# Mutations at the interface of a helical minibinder and fungal eIF5A

The starting design was an 84-residue minibinder that laid its second, third and fourth helices against a patch of strands and loops on fungal eukaryotic translation initiation factor 5A (eIF5A). All structures and binding effects described here are model predictions, with no experimental measurement behind them.

Target sequence: MADNENNDAQHEHTFESADAGASTTYPMQCSALRKNGHVVIKNRPCKIVEMSTSKTGKHGHAKVHMVAIDIFTGKKLEDLSPSTHNMDVPNVARREYQLLDITDDGFLSLMSDDGTTKDDVKVPDGEPGDKITKLFTEEGKDTNVIVLTAMGEEAAIDAKEAPKS

Starting design: FEWLDGLSPDQLYNRAVDLNQALVENGRQTGGGRAARREREERMLALMELFRAVIRRVRKNPEALRRFLRYFRRERRRREREQQ

On binder helix 2, N20 and V24 met target G115. Helix 3 set M48, F51 and I55 against a hydrophobic patch formed by target L100 and M111, which F72 also reached from helix 4. Acidic residues ringed this patch: binder R56 and R59 paired with target D142, and binder R73 and R76 with target D119. Every mutation below was in the binder, and each variant was made from the best design so far.

## F1L+R52A

F1L+R52A ranked lower than the starting design. Binder F1, in a loop, had no steady contact with the target, whereas R52 on helix 3 lay against target Q98. Alanine would lack the reach for that contact, which makes R52A the likelier cause, but the mutations were not separated and the variant could not be placed reliably.

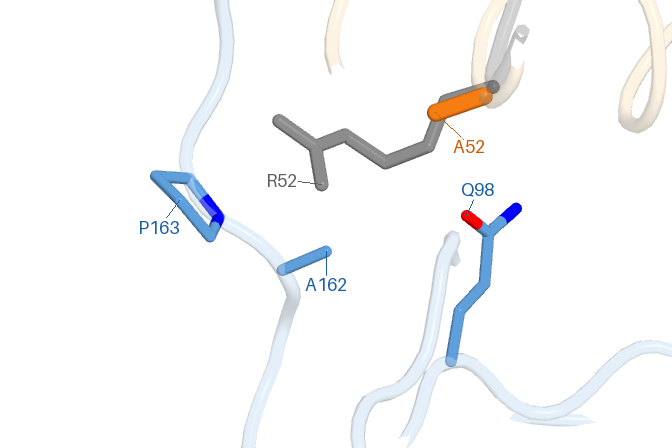
R52A laid onto the earlier design's pose, with the old side chain in gray, the new one in orange, and target Q98, A162 and P163 in blue. The close-ups each come from a single predicted structure, whose polar contacts are dashed; the discussion ignores those that don't recur across predictions.

## E49Y+R52E

With E49Y+R52E, predicted affinity fell. Binder E49 had touched and hydrogen-bonded to S165, the target's last residue, one helical turn from where R52 met target Q98. The new contacts were uncertain. Tyrosine may have disturbed the hydrogen bond, or glutamate at 52 may have brought negative charge too close to an acidic surface.

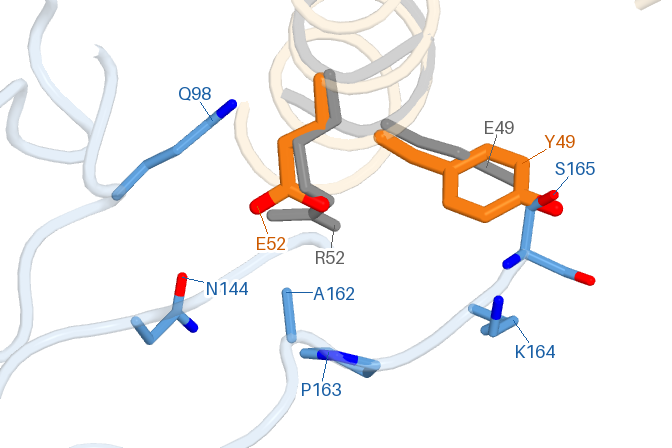
R52E and E49Y superimposed on the earlier pose, with target Q98, N144 and A162 through S165.

## M48L+L65W

The M48L+L65W variant scored below the starting design. Binder M48 had rested on target M111 and D113, while L65 on helix 4 only grazed target L100 and D101. Leucine is shorter and less adaptable than methionine, and tryptophan needs much more room than leucine. Either could have spoiled the fit, though no dependable pose emerged to show how.

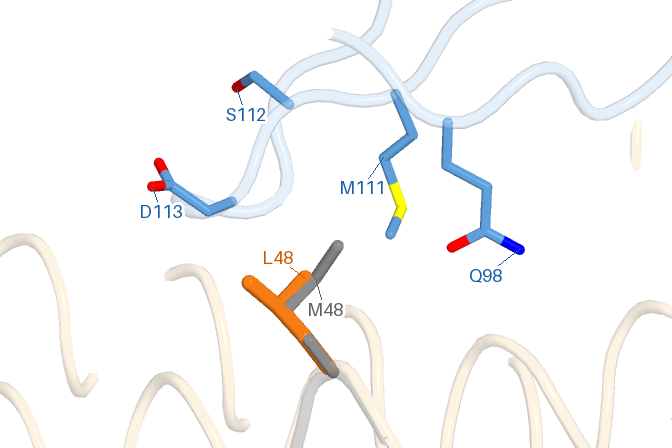
M48L overlaid on the earlier pose, beside target Q98, M111, S112 and D113.

## F51Y

Predicted affinity was lower with F51Y alone. The phenylalanine on helix 3 had made a nonpolar contact with target M111, and tyrosine added only a hydroxyl. Its position was not established, but a reasonable inference is that this hydrophobic patch offered the hydroxyl too little space or no hydrogen-bond partner.

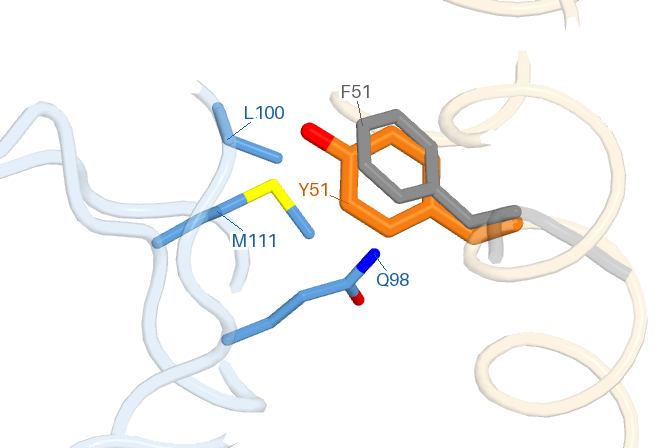
F51Y laid onto the earlier pose, with target Q98, L100 and M111.

## L23F+R76W

Together, L23F+R76W ranked lower than the starting design. Binder L23 on helix 2 had brushed target M111 and D113 through G115, and R76 on helix 4 had formed a salt bridge with target D119. The variant's binding mode was unresolved. Tryptophan could not keep that bridge, and either new ring may have crowded the interface.

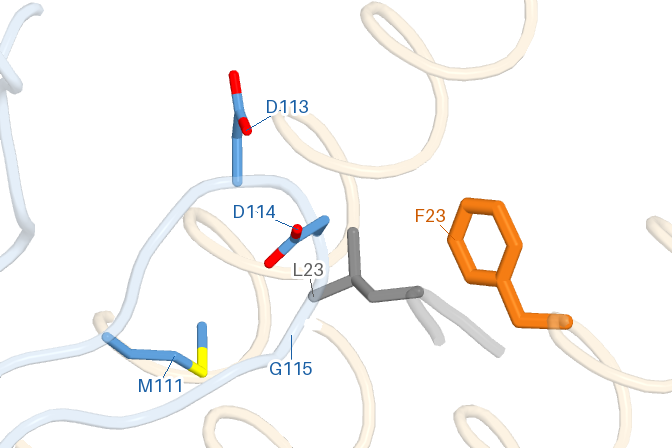
L23F superimposed on the earlier pose, near target M111, D113, D114 and G115.

## R59W+R73Y

Predicted affinity fell with R59W+R73Y. Binder R59 on helix 3 had both leaned on target F136 and paired with target D142, while R73 on helix 4 paired with target D119. The aromatic replacements removed the charge behind both salt bridges. That was a plausible cost, although where the rings went remained unclear.

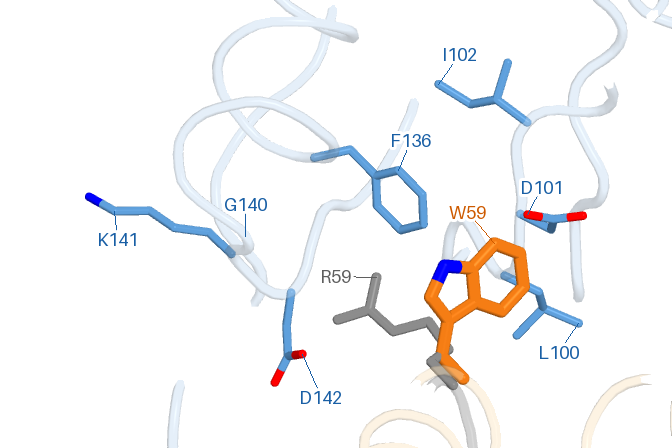
R59W overlaid on the earlier pose, among target L100, D101, F136 and D142.

## R59M+R79A

R59M+R79A scored below the starting design. Methionine kept a long chain that might still have reached target F136, but it had no charge for target D142. Binder R79 on helix 4 had made no persistent contact. That points toward position 59, but without a trustworthy pose or separate variants, R79A could not be cleared.

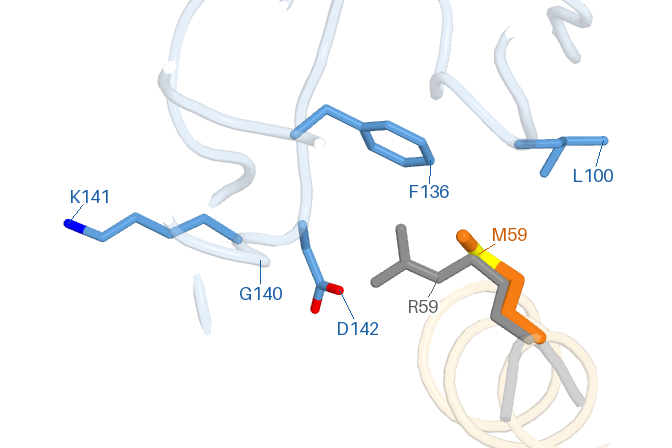
R59M laid onto the earlier pose, with target L100, F136 and D142.

## R52H

On its own, R52H ranked lower. The arginine had lain along target Q98, and the histidine's contacts could not be assigned with confidence. Histidine is shorter, more rigid and mostly uncharged, so the position may have needed a long, flexible chain to reach the target.

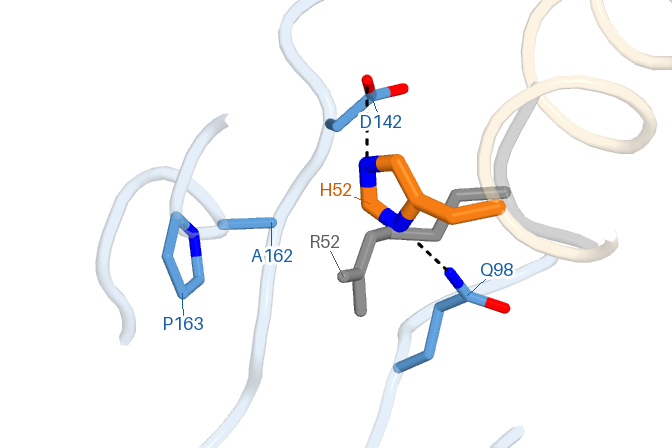
R52H beside target Q98, D142, A162 and P163.

## M44E+R56H

For M44E+R56H, predicted affinity was lower than for the starting design. Both positions on helix 3 faced aspartates: binder M44 touched target D113, and R56 formed a salt bridge with target D142. The new geometry was uncertain, but both changes looked electrostatically unfavorable, with glutamate bringing like charge toward one aspartate and histidine probably weakening the pairing with the other.

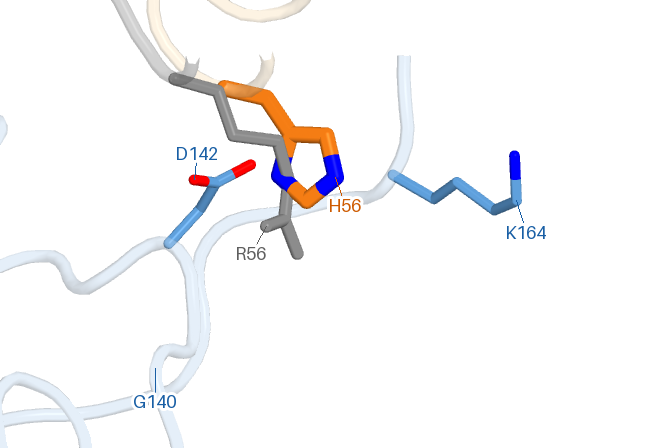
R56H with target G140, D142 and K164.

## V24Y+R52L+R59D+L69A

The V24Y+R52L+R59D+L69A variant scored below the starting design. Binder V24 had contacted target G115, R52 target Q98, R59 target F136 and D142, and L69 target L100 and D101. Aspartate at 59 could have repelled its former partner, and alanine at 69 gave up nonpolar surface. With so many changes and no reliable placement, the result said little about any one of them.

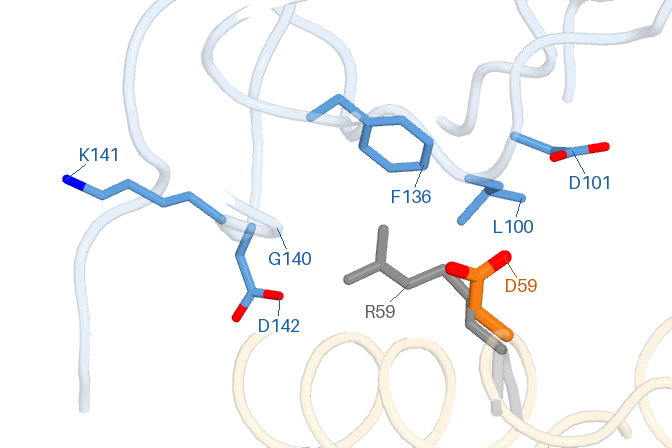
R59D superimposed on the earlier pose, near target D101, F136, K141 and D142.

## L69D

Predicted affinity fell when L69D was made alone. This leucine on helix 4 had covered target L100 and D101. The aspartate could not be located confidently, but it probably both removed hydrophobic contact with the target leucine and put a carboxylate next to the target aspartate.

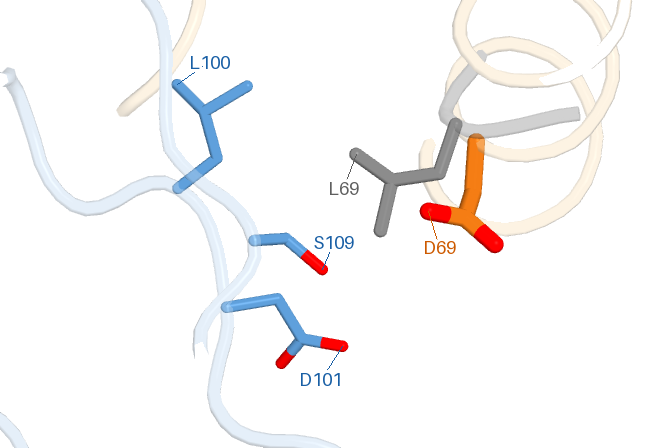
L69D overlaid on the earlier pose, with target L100, D101 and S109.

## R59F

R59F ranked lower than the starting design. Phenylalanine might in principle have stacked with target F136, but no convincing pose supported that, and it could not replace the salt bridge to target D142. The variants carrying tryptophan, methionine or aspartate here had also lost ground, consistent with a need for arginine's combination of reach, positive charge and hydrogen-bond donors.

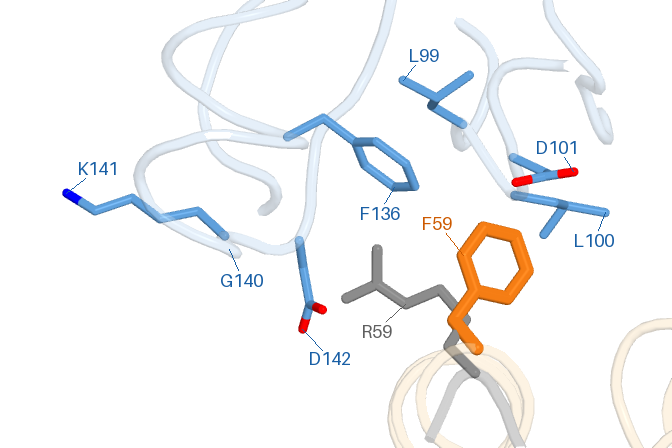
R59F laid onto the earlier pose, among target L100, D101, F136 and D142.

## R79N

The single mutation R79N scored below the starting design. Binder R79 had held no steady contact with the target, and the variant's placement was uncertain, so the contacts did not explain this result. The starting design remained the best design so far.

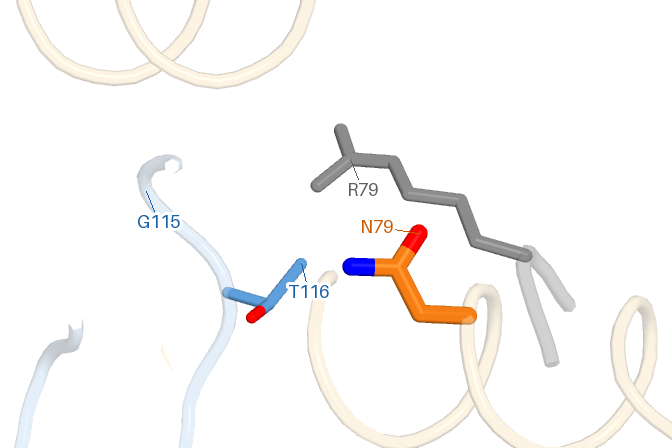
R79N near target G115 and T116.

## R76T

With R76T, predicted affinity rose. The arginine's salt bridge to target D119 gave way to hydrogen bonds from the threonine to both the backbone and the side chain of target T117. An exposed salt bridge on a flexible side chain is often worth little, and a short hydroxyl-bearing residue may have let helix 4 sit more snugly on the target strand, as the tryptophan tried earlier presumably could not. R76T was carried forward.

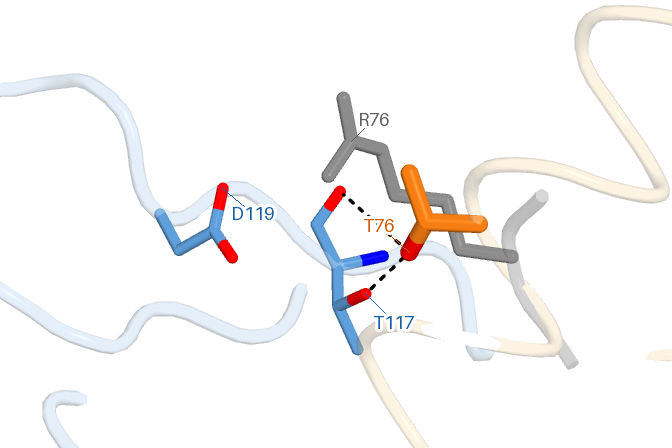
R76T with target T117 and D119.

## R52H on the R76T design

Added to the R76T design, R52H ranked far lower than that design. Binder R52 had contacted both Q98 and A162 of the target in this background, and with histidine the complex had no well-defined arrangement. This agreed with the earlier test of the same mutation and again suggested that a short, stiff ring suited the position poorly.

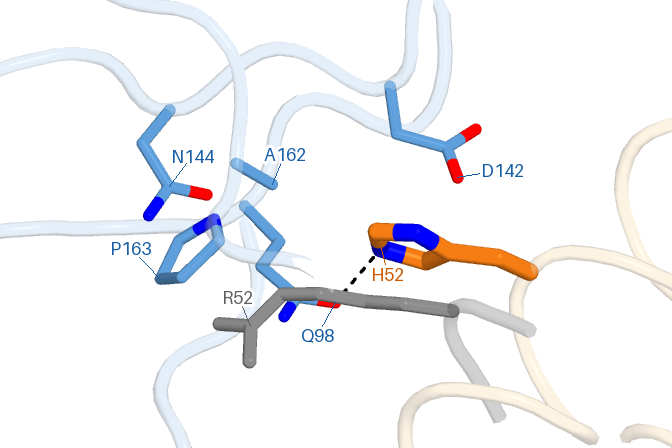
R52H among target Q98, D142, N144, A162 and P163.

## V24S

V24S scored below the R76T design. Binder V24 on helix 2 had sat against target G115, where the absence of a side chain lets a neighbor approach the backbone closely. Serine's contacts were undetermined, but being smaller and polar, it probably covered that surface less well. Valine was kept.

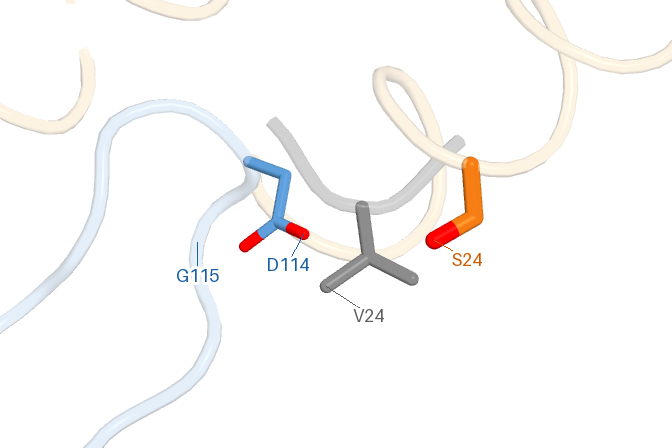
V24S beside target D114 and G115.

## M44R+R52M

Predicted affinity rose sharply with M44R+R52M. Binder R44 kept the methionine's contact with target D113 and added a hydrogen bond to its backbone, while bringing positive charge to an acidic loop. Binder M52 left target Q98 and A162 for target L100, joining the hydrophobic center of the interface. That suggested position 52 needed length and flexibility more than charge.

Elsewhere, binder L23 settled against target G115, F72 extended to target K118 and D119, and E49 lost its hold on target S165. Neither mutation was tested alone, so the gain belonged to the pair, and both joined R76T in the best design so far.

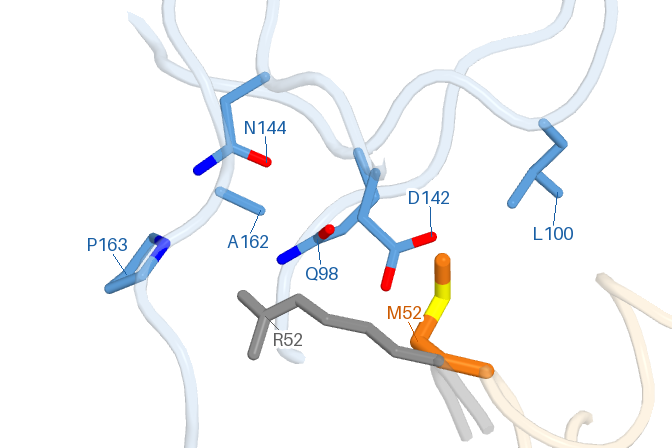
R52M with target Q98, L100, D142 and A162.

## N20H+E49A+L65R+R79Q

N20H+E49A+L65R+R79Q ranked higher than the best design so far. On helix 2, H20 kept the asparagine's hydrogen bond to the backbone of target G115 and added close contact with target G115 and T117. Binder position 49 had no steady contact before or after. On helix 4, L65 had only skimmed target D101, whereas R65 lay along it, formed salt bridges with target D101 and D104, and hydrogen-bonded to the backbone of target I102.

Binder R79 had by now come to rest on target T116. Q79 kept that contact and added hydrogen bonds to the backbone of target G115 and T117 and to the T117 side chain. Glutamine's extra methylene may have supplied reach that asparagine lacked, although the two were tried in different backgrounds.

Binder R59 also gained contact with target D101. In exchange, binder L23 drew away from target G115, and backbone hydrogen bonds were lost between binder R44 and target D113 and between binder T76 and target T117. The new polar contacts plausibly outweighed these losses, but no single mutation could be credited. All four were kept.

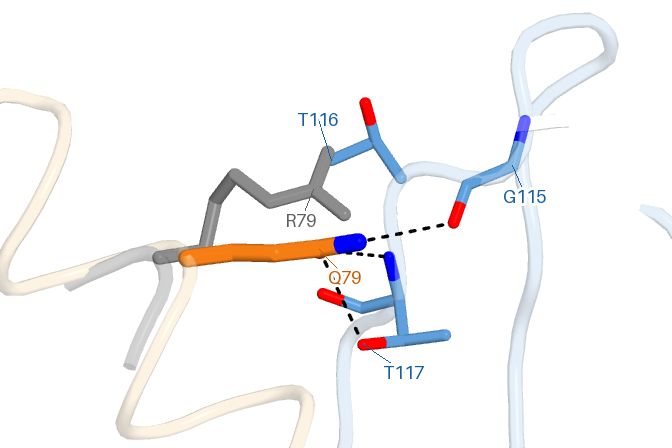
R79Q beside target G115, T116 and T117.

## The final design and what the target wants

The best design overall carried N20H+M44R+E49A+R52M+L65R+R76T+R79Q. It ranked far higher than the starting design, and its interface was predicted with confidence.

Final design: FEWLDGLSPDQLYNRAVDLHQALVENGRQTGGGRAARREREERRLALMALFMAVIRRVRKNPEARRRFLRYFRRETRRQEREQQ

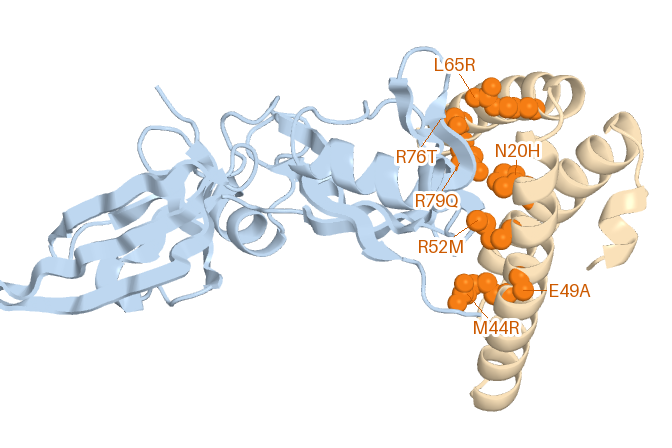
The whole final complex, with the target in pale blue, the binder in pale orange and the side chains that differ from the start as orange spheres.

The predictions favored a nonpolar center over target L100 and M111, supplied by binder M48, F51, M52, I55 and F72, with L69 alongside on target D101 and T103. Adding a hydroxyl at 51 or a carboxylate at 69 lowered predicted affinity. Position 52 did best with a long, flexible chain, and histidine there was disfavored in both backgrounds.

Around that center, they favored arginines facing the acidic rim. In the final design, binder R44 paired with target D113, R56 with target D142, R65 with target D101 and D104, and R77 with target D119. Binder R59 touched target D101 and F136 and hydrogen-bonded to the backbone of target L100, and every variant that replaced it ranked lower. Binder E80 remained close to the like charge of target D119, a possible liability that went untested.

Along target G115 to T117, the predictions favored neutral hydrogen-bonding side chains of suitable length, namely binder H20, T76 and Q79, with the compact V24 against the glycine. R76T, the only gain traced to a single mutation, suggested that such bonds can be worth more than a salt bridge. Across the interface, the predictions argued against new acidic residues facing the rim and against large aromatics in place of the contacting arginines, though much of that evidence came from combined mutations.